# Side-chain substitutions in a nanobody directed at a DNA-binding protein

The site on this DNA-binding protein posed a mixed chemical problem. Its largely helical surface placed nonpolar proline, valine and leucine side chains beside several carboxylates, which are costly to take out of water unless a partner offers hydrogen bonds or opposite charge.

Target sequence: MSSKSNWPGHTPLPKGLAAPARRALAHEGIETLEQLAEFGEVELTKLHGMGPVALAQLEDAMEESGISYGTG

Starting nanobody (VHH): EVQLVESGGGLVQPGGSLRLSCAASGSTIIIYMSAWYRQAPGKGRELVAGITRGGRTKYADSVKGRFTISRDNAKNTLYLQMNSLRPEDTAVYYCAFAGAVEPGAPLRDYWGQGTLVTVSS

A model of the two together, with the target as the first chain:
């Protein structure tokens, strides 16, 4: 049976995020890229634990999934 | 080992401008994200601006329209043009890169030592 594990609204966060970044997102209730997009890029920049590697990993994941910030 | 050195900080009046530079030296790395962070006294470090390898920029809301991040890939130099400076921009500014020593290698954070920007009358 084929799986569509990456349906819209259910795209998981990238594996391998550093623990501080994972904790920051979890604290805000963000478990998917769709939730991250709704949270917003500006609000993401305010979180502690978002170093340049975490930002790069999230940026790459958003681009691969075709998800953009700011869809309101 | 890669070293990041910031320069261009200093004392400036409100409404003034400064241009920060960050030069990378040492071993060659592939840069995937370049960013400026700042830390004001008594506060945590926050992202100011970032630029991806492909050139997409991101800015903290507090600096949009006033700050411009840019880079010179040939010189591995990152810049932050800061205009219309306000006292609340006073902070130590750090440049930072997400980079890898070769394609497919794990990304690592690289941080500068910081440069002080003081905006005061």
């Amino acid at each position: 049976m084929s799986s569509k594990s990456n349906w819209p609204g259910h795209t998981p966060l990238p594996k391998g995020l550093a623990a501080p970044a994972r904790r920051a997102l979890a604290h805000e209730g963000i478990e998917t890229l769709e939730q991250l997009a709704e949270f917003g890029e500006v609000e993401l920049t305010k979180l502690h634990g978002m170093g340049p590697v975490a930002l790069a990993q999230l940026e790459d994941a958003m681009e691969e999934s075709g998800i953009s910030y700011g869809t309101g | 080992e890669v070293q990041l050195v910031e320069s261009g900080g200093g004392l400036v009046q409100p409404g003034g401008s400064l241009r920060l530079s960050c030069a990378a030296s040492g071993s060659t790395i592939i840069i995937y994200m370049s960013a400026w962070y700042r830390q004001a006294p008594g506060k945590g470090r926050e992202l100011v601006a970032g630029i991806t390898r492909g050139g997409r920029t991101k800015y903290a809301d507090s600096v949009k329209g006033r700050f411009t991040i840019s880079r010179d890939n040939a010189k591995n130099t990152l810049y932050l043009q800061m205009n219309s400076l306000r006292p609340e921009d006073t902070a130590v500014y750090y440049c930072a890169f997400a980079g890898a020593v070769e394609p497919g290698a794990p990304l690592r954070d690289y941080w500068g030592q910081g440069t002080l920007v003081t905006v005061s009358s």

All structures and binding outcomes were computed predictions, and none was measured. Each mutant was built on and compared with the best design so far, called the template. Substitutions always refer to the binder, and residues are numbered sequentially along each chain, without an antibody numbering scheme.

## 1. p.Leu107Arg and p.Asp109Ile

Predicted engagement of the target by the p.Leu107Arg, p.Asp109Ile mutant waned. In the starting CDR3, Leu107 lay against target Val53, while Asp109 touched target Pro52 and Val53 and hydrogen-bonded to the Val53 backbone. The mutant could not be placed reliably. Either a charge beside the valine or removal of the hydrogen-bonding carboxylate might have been responsible. The starting design remained the template.

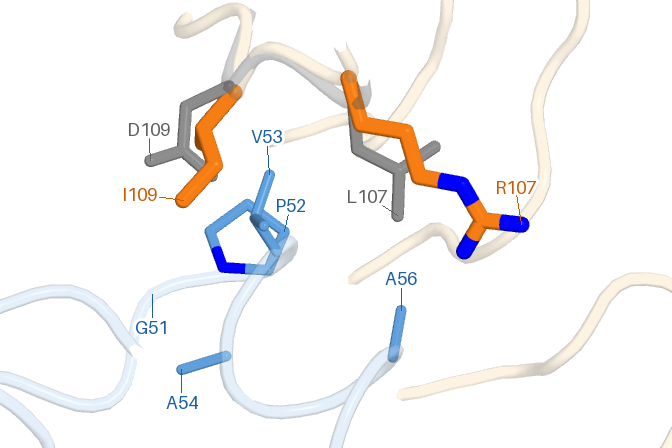
Substitutions p.Leu107Arg and p.Asp109Ile are laid onto the template's pose near target Pro52 and Val53, with old side chains gray, new ones orange and target residues blue. The close-ups each come from a single predicted structure, whose polar contacts are dashed; the discussion ignores those that don't recur across predictions.

## 2. p.Arg56Glu

Model output for p.Arg56Glu indicated impaired binding. Arg56, in CDR2, had formed salt bridges with target Glu41 and Glu59, whereas the mutant had no dependable bound arrangement. Reversing the charge probably turned attraction into repulsion, and arginine was retained.

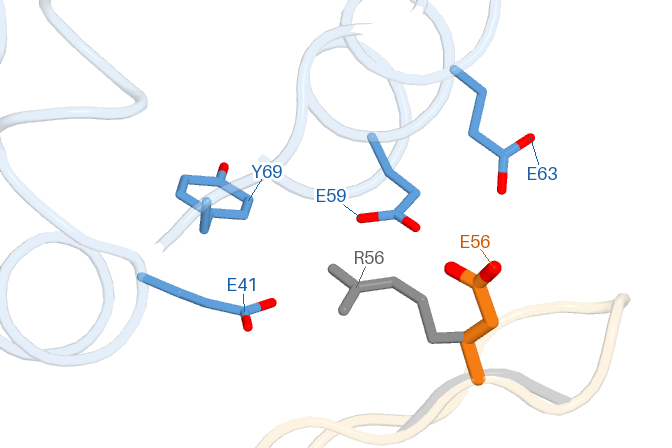
Substitution p.Arg56Glu is superimposed on the template's pose beside target Glu41, Glu59, Glu63 and Tyr69.

## 3. p.Met33Leu and p.Thr52Tyr

Predicted binding by the p.Met33Leu, p.Thr52Tyr mutant far surpassed that of the template. In CDR1, Leu33 kept methionine's contacts with target Pro52 and Leu55 but gave up Ala56. In CDR2, Thr52 had touched only target Glu59, whereas Tyr52 also reached target Leu55 and hydrogen-bonded to Glu41.

Tyrosine's ring and hydroxyl plausibly suited this boundary between nonpolar and acidic surface, although this mutant could not apportion the credit. The gain came despite framework Tyr37 losing its hydrogen bond to the target Met50 backbone and its contact with Gly51, and framework Leu47 parting from target Leu55. Both substitutions entered the template.

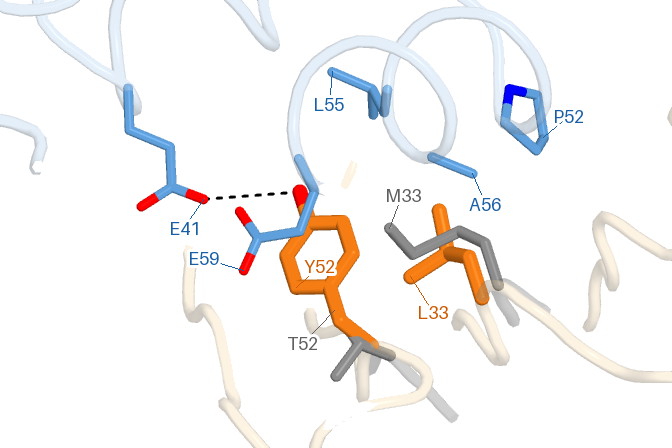
Substitutions p.Met33Leu and p.Thr52Tyr are shown with target Glu41, Pro52, Leu55, Ala56 and Glu59.

## 4. p.Ala98Asp

In this model, p.Ala98Asp appeared to leave the nanobody much worse at binding the target. The methyl group of CDR3 Ala98 had rested against target Pro52 and Val53, and no credible complex emerged with aspartate. A larger, charged group there would probably shed water without finding a compensating partner. Alanine stayed.

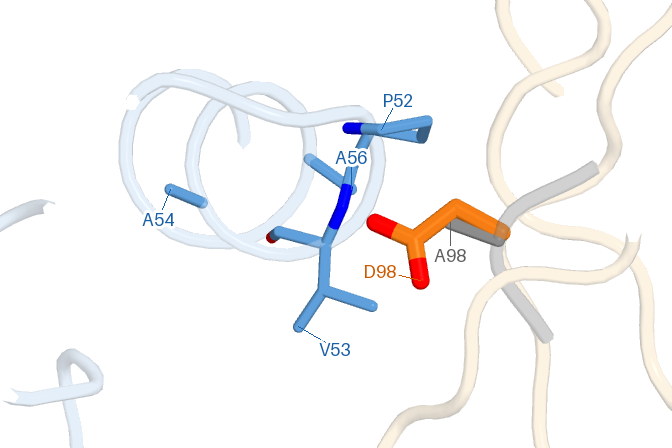
Substitution p.Ala98Asp is laid onto the template's pose near target Pro52 and Val53.

## 5. p.Arg56Leu and p.Asp109Glu

Computed engagement by the p.Arg56Leu, p.Asp109Glu mutant waned sharply. Binder Leu56 still touched target Glu59 but lacked arginine's salt bridges to Glu41 and Glu59. Binder Glu109 contacted target Pro52 and Val53, where this template's aspartate reached only Pro52.

Binder Lys58 gained salt bridges to those glutamates, and binder Tyr37 recovered its hydrogen bond to target Met50, without rescuing the mutant. Loss of the arginine was a plausible cause, though this pair alone could not establish it. Neither substitution was kept at this step.

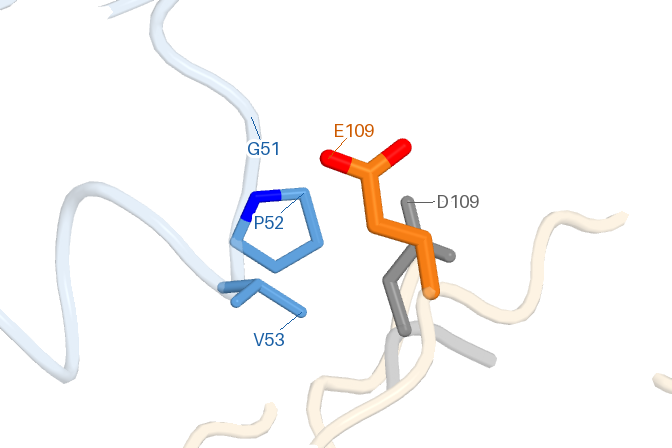
Substitution p.Asp109Glu is shown beside target Gly51, Pro52 and Val53.

## 6. p.Leu33Ile and p.Tyr52Trp

For p.Leu33Ile with p.Tyr52Trp, the model returned severely impaired binding. Binder Leu33 and Tyr52 had both leaned on target Leu55, and the mutant's position was too uncertain to assign new contacts. Isoleucine branches closer to the backbone, while tryptophan is bulkier and lacks the hydroxyl available to target Glu41, so either could have spoiled the fit. The template was unchanged.

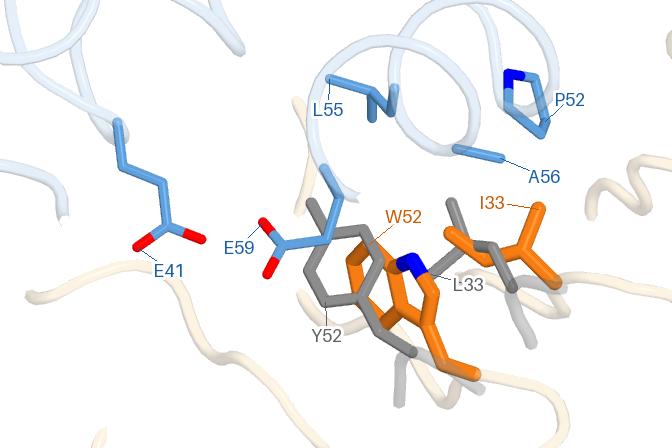
Substitutions p.Leu33Ile and p.Tyr52Trp appear with target Glu41, Pro52, Leu55 and Glu59.

## 7. p.Leu33Phe and p.Asp109Gly

Modelled binding by the p.Leu33Phe, p.Asp109Gly mutant trailed that of the template. Binder Phe33 kept leucine's contacts and added target Ala56, and the framework contacts lost in mutant 3 returned. Binder Gly109, however, lost target Pro52 and only grazed Val53. The missing side chain or the bulkier ring may have outweighed the added contacts, and both substitutions were dropped.

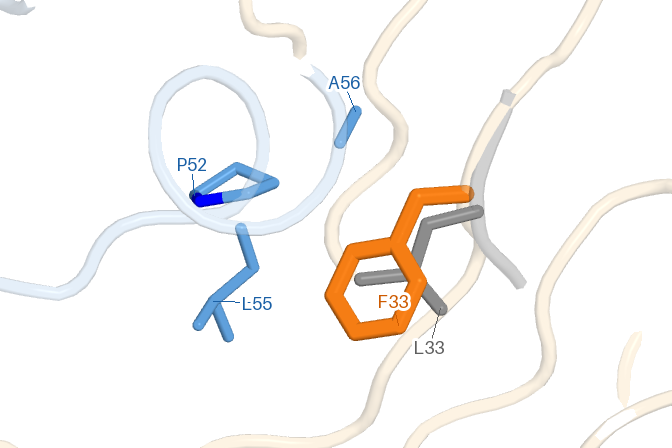
Substitution p.Leu33Phe is shown with target Pro52, Leu55 and Ala56.

## 8. p.Tyr52Asn

In this model, p.Tyr52Asn appeared to make the nanobody a much poorer binder. Tyrosine had spanned target Glu41, Leu55 and Glu59, while the mutant yielded no trustworthy pose. Asparagine can form hydrogen bonds, but it probably lacked the reach and nonpolar surface of the ring. Tyrosine was retained.

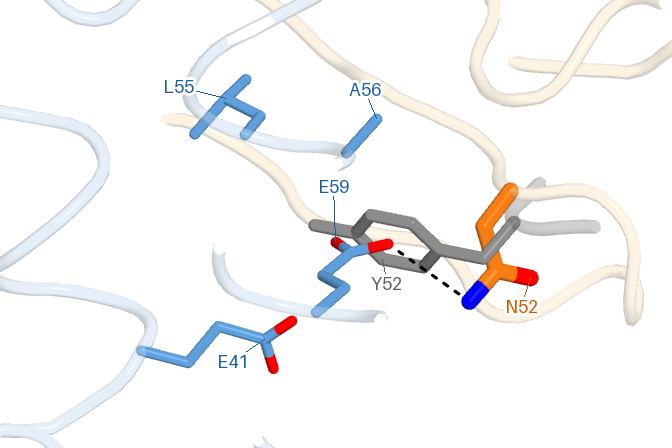
Substitution p.Tyr52Asn appears among target Glu41, Leu55, Ala56 and Glu59.

## 9. p.Leu33Ala

Predicted engagement by the p.Leu33Ala mutant fell steeply. Alanine lost leucine's packing against target Pro52 and Leu55 and merely brushed Ala56. Binder Arg56 exchanged target Glu41 for Glu63, and binder Lys58 also left Glu41. New contacts from binder Tyr37 to target Leu55 and from binder Arg53 to target Asp60 did not compensate. The interface seemed to have shifted around an unfilled space, and leucine stayed.

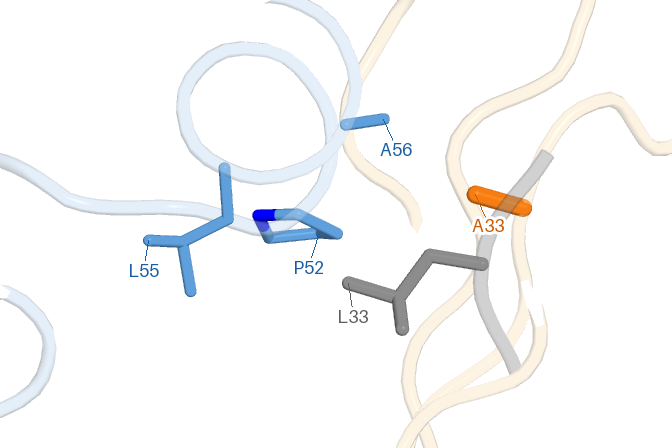
Substitution p.Leu33Ala is drawn beside target Pro52, Leu55 and Ala56.

## 10. p.Asp109Arg

Model output for p.Asp109Arg showed greatly impaired binding. Aspartate had lain against target Pro52, but the arginine mutant could not be positioned with confidence. Although the site was acidic overall, this part was uncharged and probably offered a long cation no partner. The template was kept.

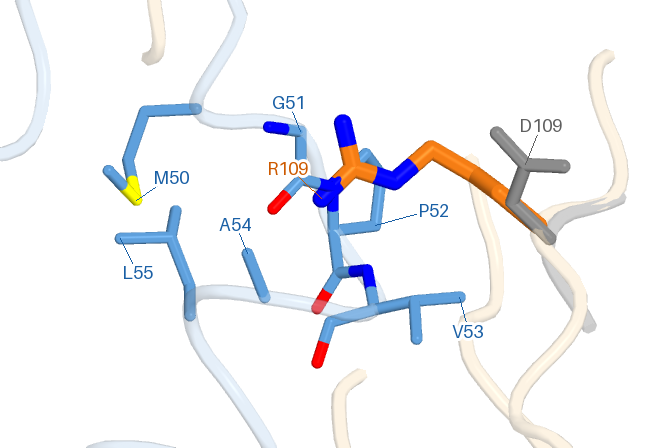
Substitution p.Asp109Arg is overlaid on the template's pose near target Gly51, Pro52 and Val53.

## 11. p.Leu33Asn

Predicted binding by the p.Leu33Asn mutant trailed far behind that of the template. Leucine had covered target Pro52 and Leu55, and no reliable complex was obtained with asparagine. Because the side chains are roughly similar in shape, the result suggested that this position needed nonpolar character as well as bulk. The substitution was discarded.

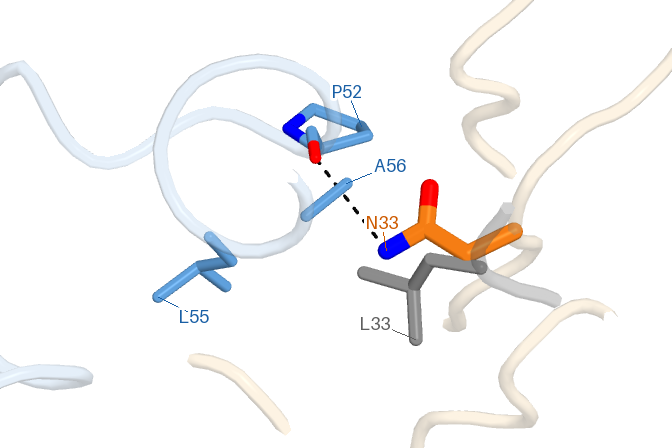
Substitution p.Leu33Asn is shown near target Pro52, Leu55 and Ala56.

## 12. p.Asp109Glu

In this model, p.Asp109Glu alone appeared to leave the nanobody better at binding the target. Glutamate preserved the charge and the contact with target Pro52, and its extra methylene apparently let it reach Val53 as well. This result pointed to p.Arg56Leu as the damaging change in mutant 5. Glu109 joined the template.

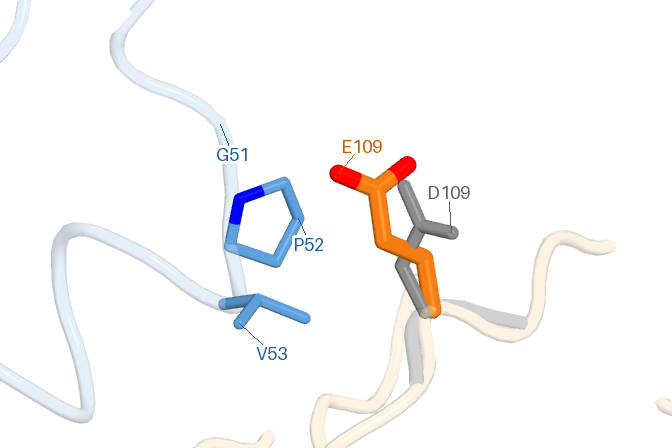
Substitution p.Asp109Glu appears with target Gly51, Pro52 and Val53.

## 13. p.Glu109Val

Computed engagement by the p.Glu109Val mutant waned markedly. Valine still touched target Pro52 but no longer reached Val53. Nonpolar character alone was apparently insufficient beside these residues, and glutamate's length, its carboxylate or both seemed to matter. Glutamate was retained.

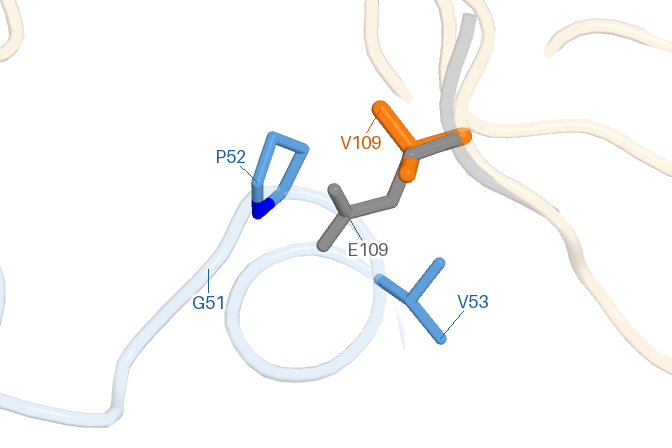
Substitution p.Glu109Val is drawn beside target Gly51, Pro52 and Val53.

## 14. p.Tyr52Arg

For p.Tyr52Arg, the model reported strongly impaired binding. In this template, the tyrosine lay across target Leu55, Ala56 and Glu59, whereas the mutant had no well-defined pose. Despite the nearby carboxylates, a flexible cation apparently could not replace the ring's packing. The template stood.

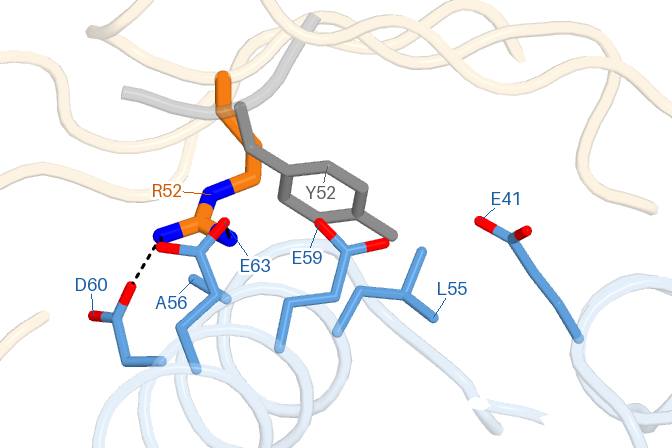
Substitution p.Tyr52Arg is shown among target Glu41, Leu55, Ala56, Glu59, Asp60 and Glu63.

## 15. p.Leu33Val and p.Leu107Arg

Expected binding by the p.Leu33Val, p.Leu107Arg mutant fell far short of the template's. Binder Leu33 had contacted target Pro52 and Leu55, and binder Leu107 had contacted target Val53. The new contacts could not be determined reliably. Shortening one leucine and replacing the other with a cation could each have weakened nonpolar packing, and neither change was carried forward.

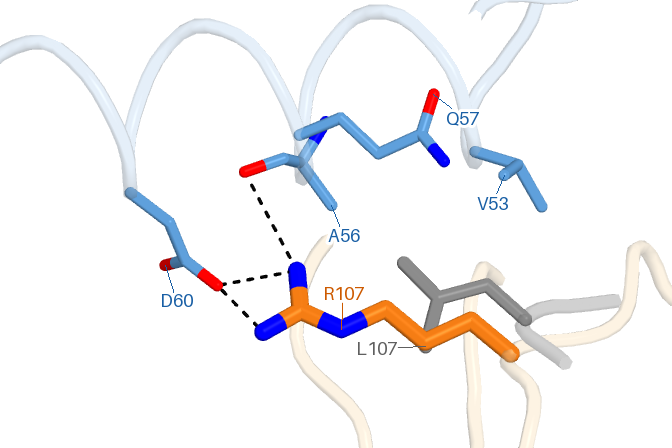
Substitution p.Leu107Arg appears near target Val53, Ala56, Gln57 and Asp60.

## 16. p.Tyr52Thr

In this model, the reversion p.Tyr52Thr appeared to leave the nanobody worse at binding. Threonine kept the contact with target Glu59 but lost Leu55 and Ala56. Binder Lys58 gained a salt bridge to target Glu59, while binder Arg53 lost one to target Asp60. This isolated reversion supported a contribution from tyrosine to the gain in mutant 3, and Tyr52 stayed.

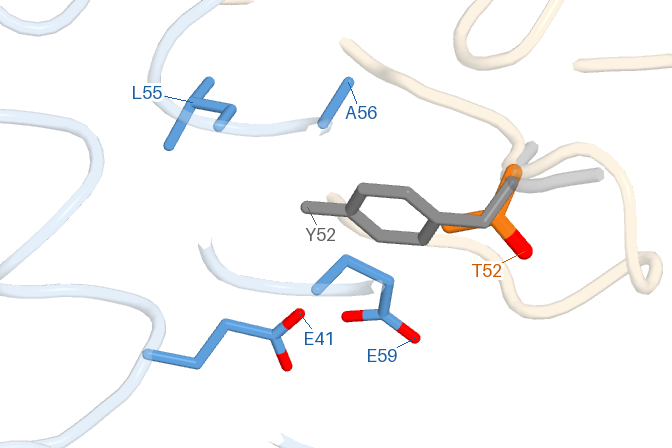
Substitution p.Tyr52Thr is shown with target Glu41, Leu55, Ala56 and Glu59.

## 17. p.Tyr32Phe and p.Lys58His

Predicted engagement by the p.Tyr32Phe, p.Lys58His mutant intensified. In CDR1, Tyr32 had only skimmed target Ala56 and Asp60, whereas Phe32 settled against Asp60. In CDR2, His58 kept lysine's packing with target Glu41 and Thr45, added Val42 and hydrogen-bonded to Glu41. A compact ring able to donate a hydrogen bond may have suited that patch, but the individual effects were not separated. Both substitutions entered the template.

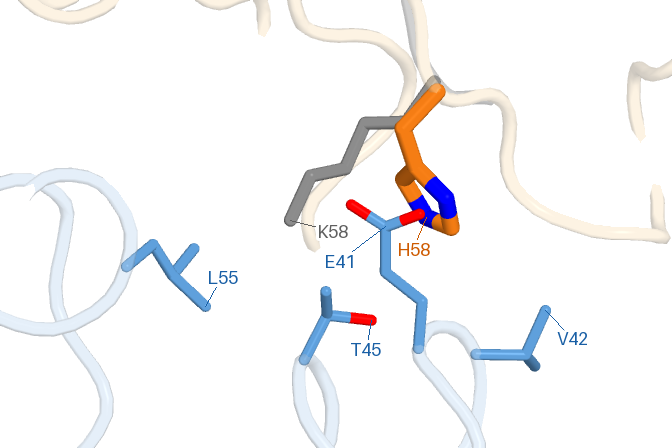
Substitution p.Lys58His is drawn with target Glu41, Val42, Thr45 and Leu55.

## 18. p.Phe32Leu and p.Tyr59Leu

Model output for p.Phe32Leu with p.Tyr59Leu indicated essentially unaltered binding. Binder Leu32 touched target Ala56 in place of Asp60. In CDR2, Tyr59 had made only glancing contact with target Val42, and Leu59 had no consistent partner. Binder Leu107 gained a contact with target Gln57. Both positions seemed tolerant, although opposing effects could have cancelled. The template was not replaced.

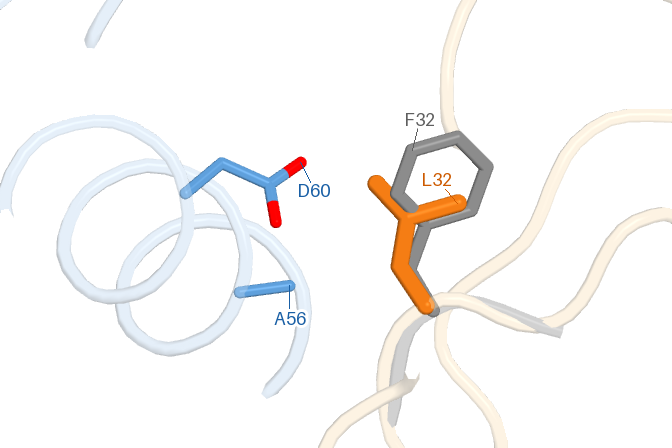
Substitution p.Phe32Leu appears beside target Ala56 and Asp60.

## 19. p.Tyr52Thr

Predicted binding by the p.Tyr52Thr mutant, now carrying Phe32 and His58, trailed that of the template by a wide margin. Threonine again touched only target Glu59, losing the packing against Leu55 and Ala56 and, this time, a hydrogen bond to Glu41. Binder Leu33 gained target Ala56, but binder Arg53 lost its salt bridge to target Asp60, and framework Asp61 left target Val42. The lost hydrogen bond may partly explain why the penalty exceeded that in mutant 16. Tyrosine was retained.

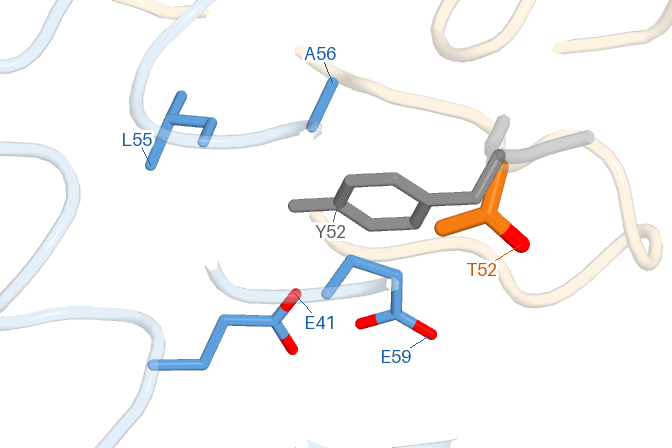
Substitution p.Tyr52Thr is drawn among target Glu41, Leu55, Ala56 and Glu59.

## Final design and target preferences

Mutant 17 was the best design overall and was predicted to bind far better than the starting nanobody, with a confidently modelled interface. It carried p.Tyr32Phe, p.Met33Leu, p.Thr52Tyr, p.Lys58His and p.Asp109Glu.

Final sequence: EVQLVESGGGLVQPGGSLRLSCAASGSTIIIFLSAWYRQAPGKGRELVAGIYRGGRTHYADSVKGRFTISRDNAKNTLYLQMNSLRPEDTAVYYCAFAGAVEPGAPLREYWGQGTLVTVSS

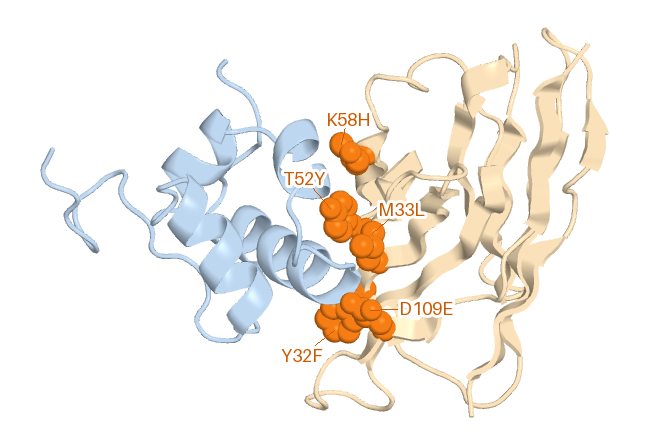
The whole final complex is shown with the target pale blue, the binder pale orange and the side chains that differ from the start as orange spheres.

Over target Pro52, Val53 and Leu55, the predictions favored a fitted nonpolar cover, supplied by binder Leu33, Ala98 and Leu107 with framework Tyr37 and Trp111. Leucine clearly outperformed alanine and asparagine at binder position 33, although its advantage over methionine was never isolated. At binder position 109, glutamate was preferred to aspartate, probably for its reach.

Along the acidic surface, the predictions favored binder Tyr52, spanning target Leu55, Ala56, Glu41 and Glu59, and binder Arg56, pairing with those glutamates. Binder Arg53 also paired with target Asp60 but was never varied. Binder His58 and Phe32 were favored as a pair, with position 32 appearing fairly tolerant.

The predictions argued against a very small or polar residue at binder position 33, aspartate at 98, arginine or valine at 109, and the tested replacements of Tyr52 and Arg56. Every mutant that introduced an arginine fared worse, despite the site's acidity. The favored binder kept positive charge where it already met a carboxylate, nonpolar side chains over the nonpolar patch, and a tyrosine where the two surfaces joined.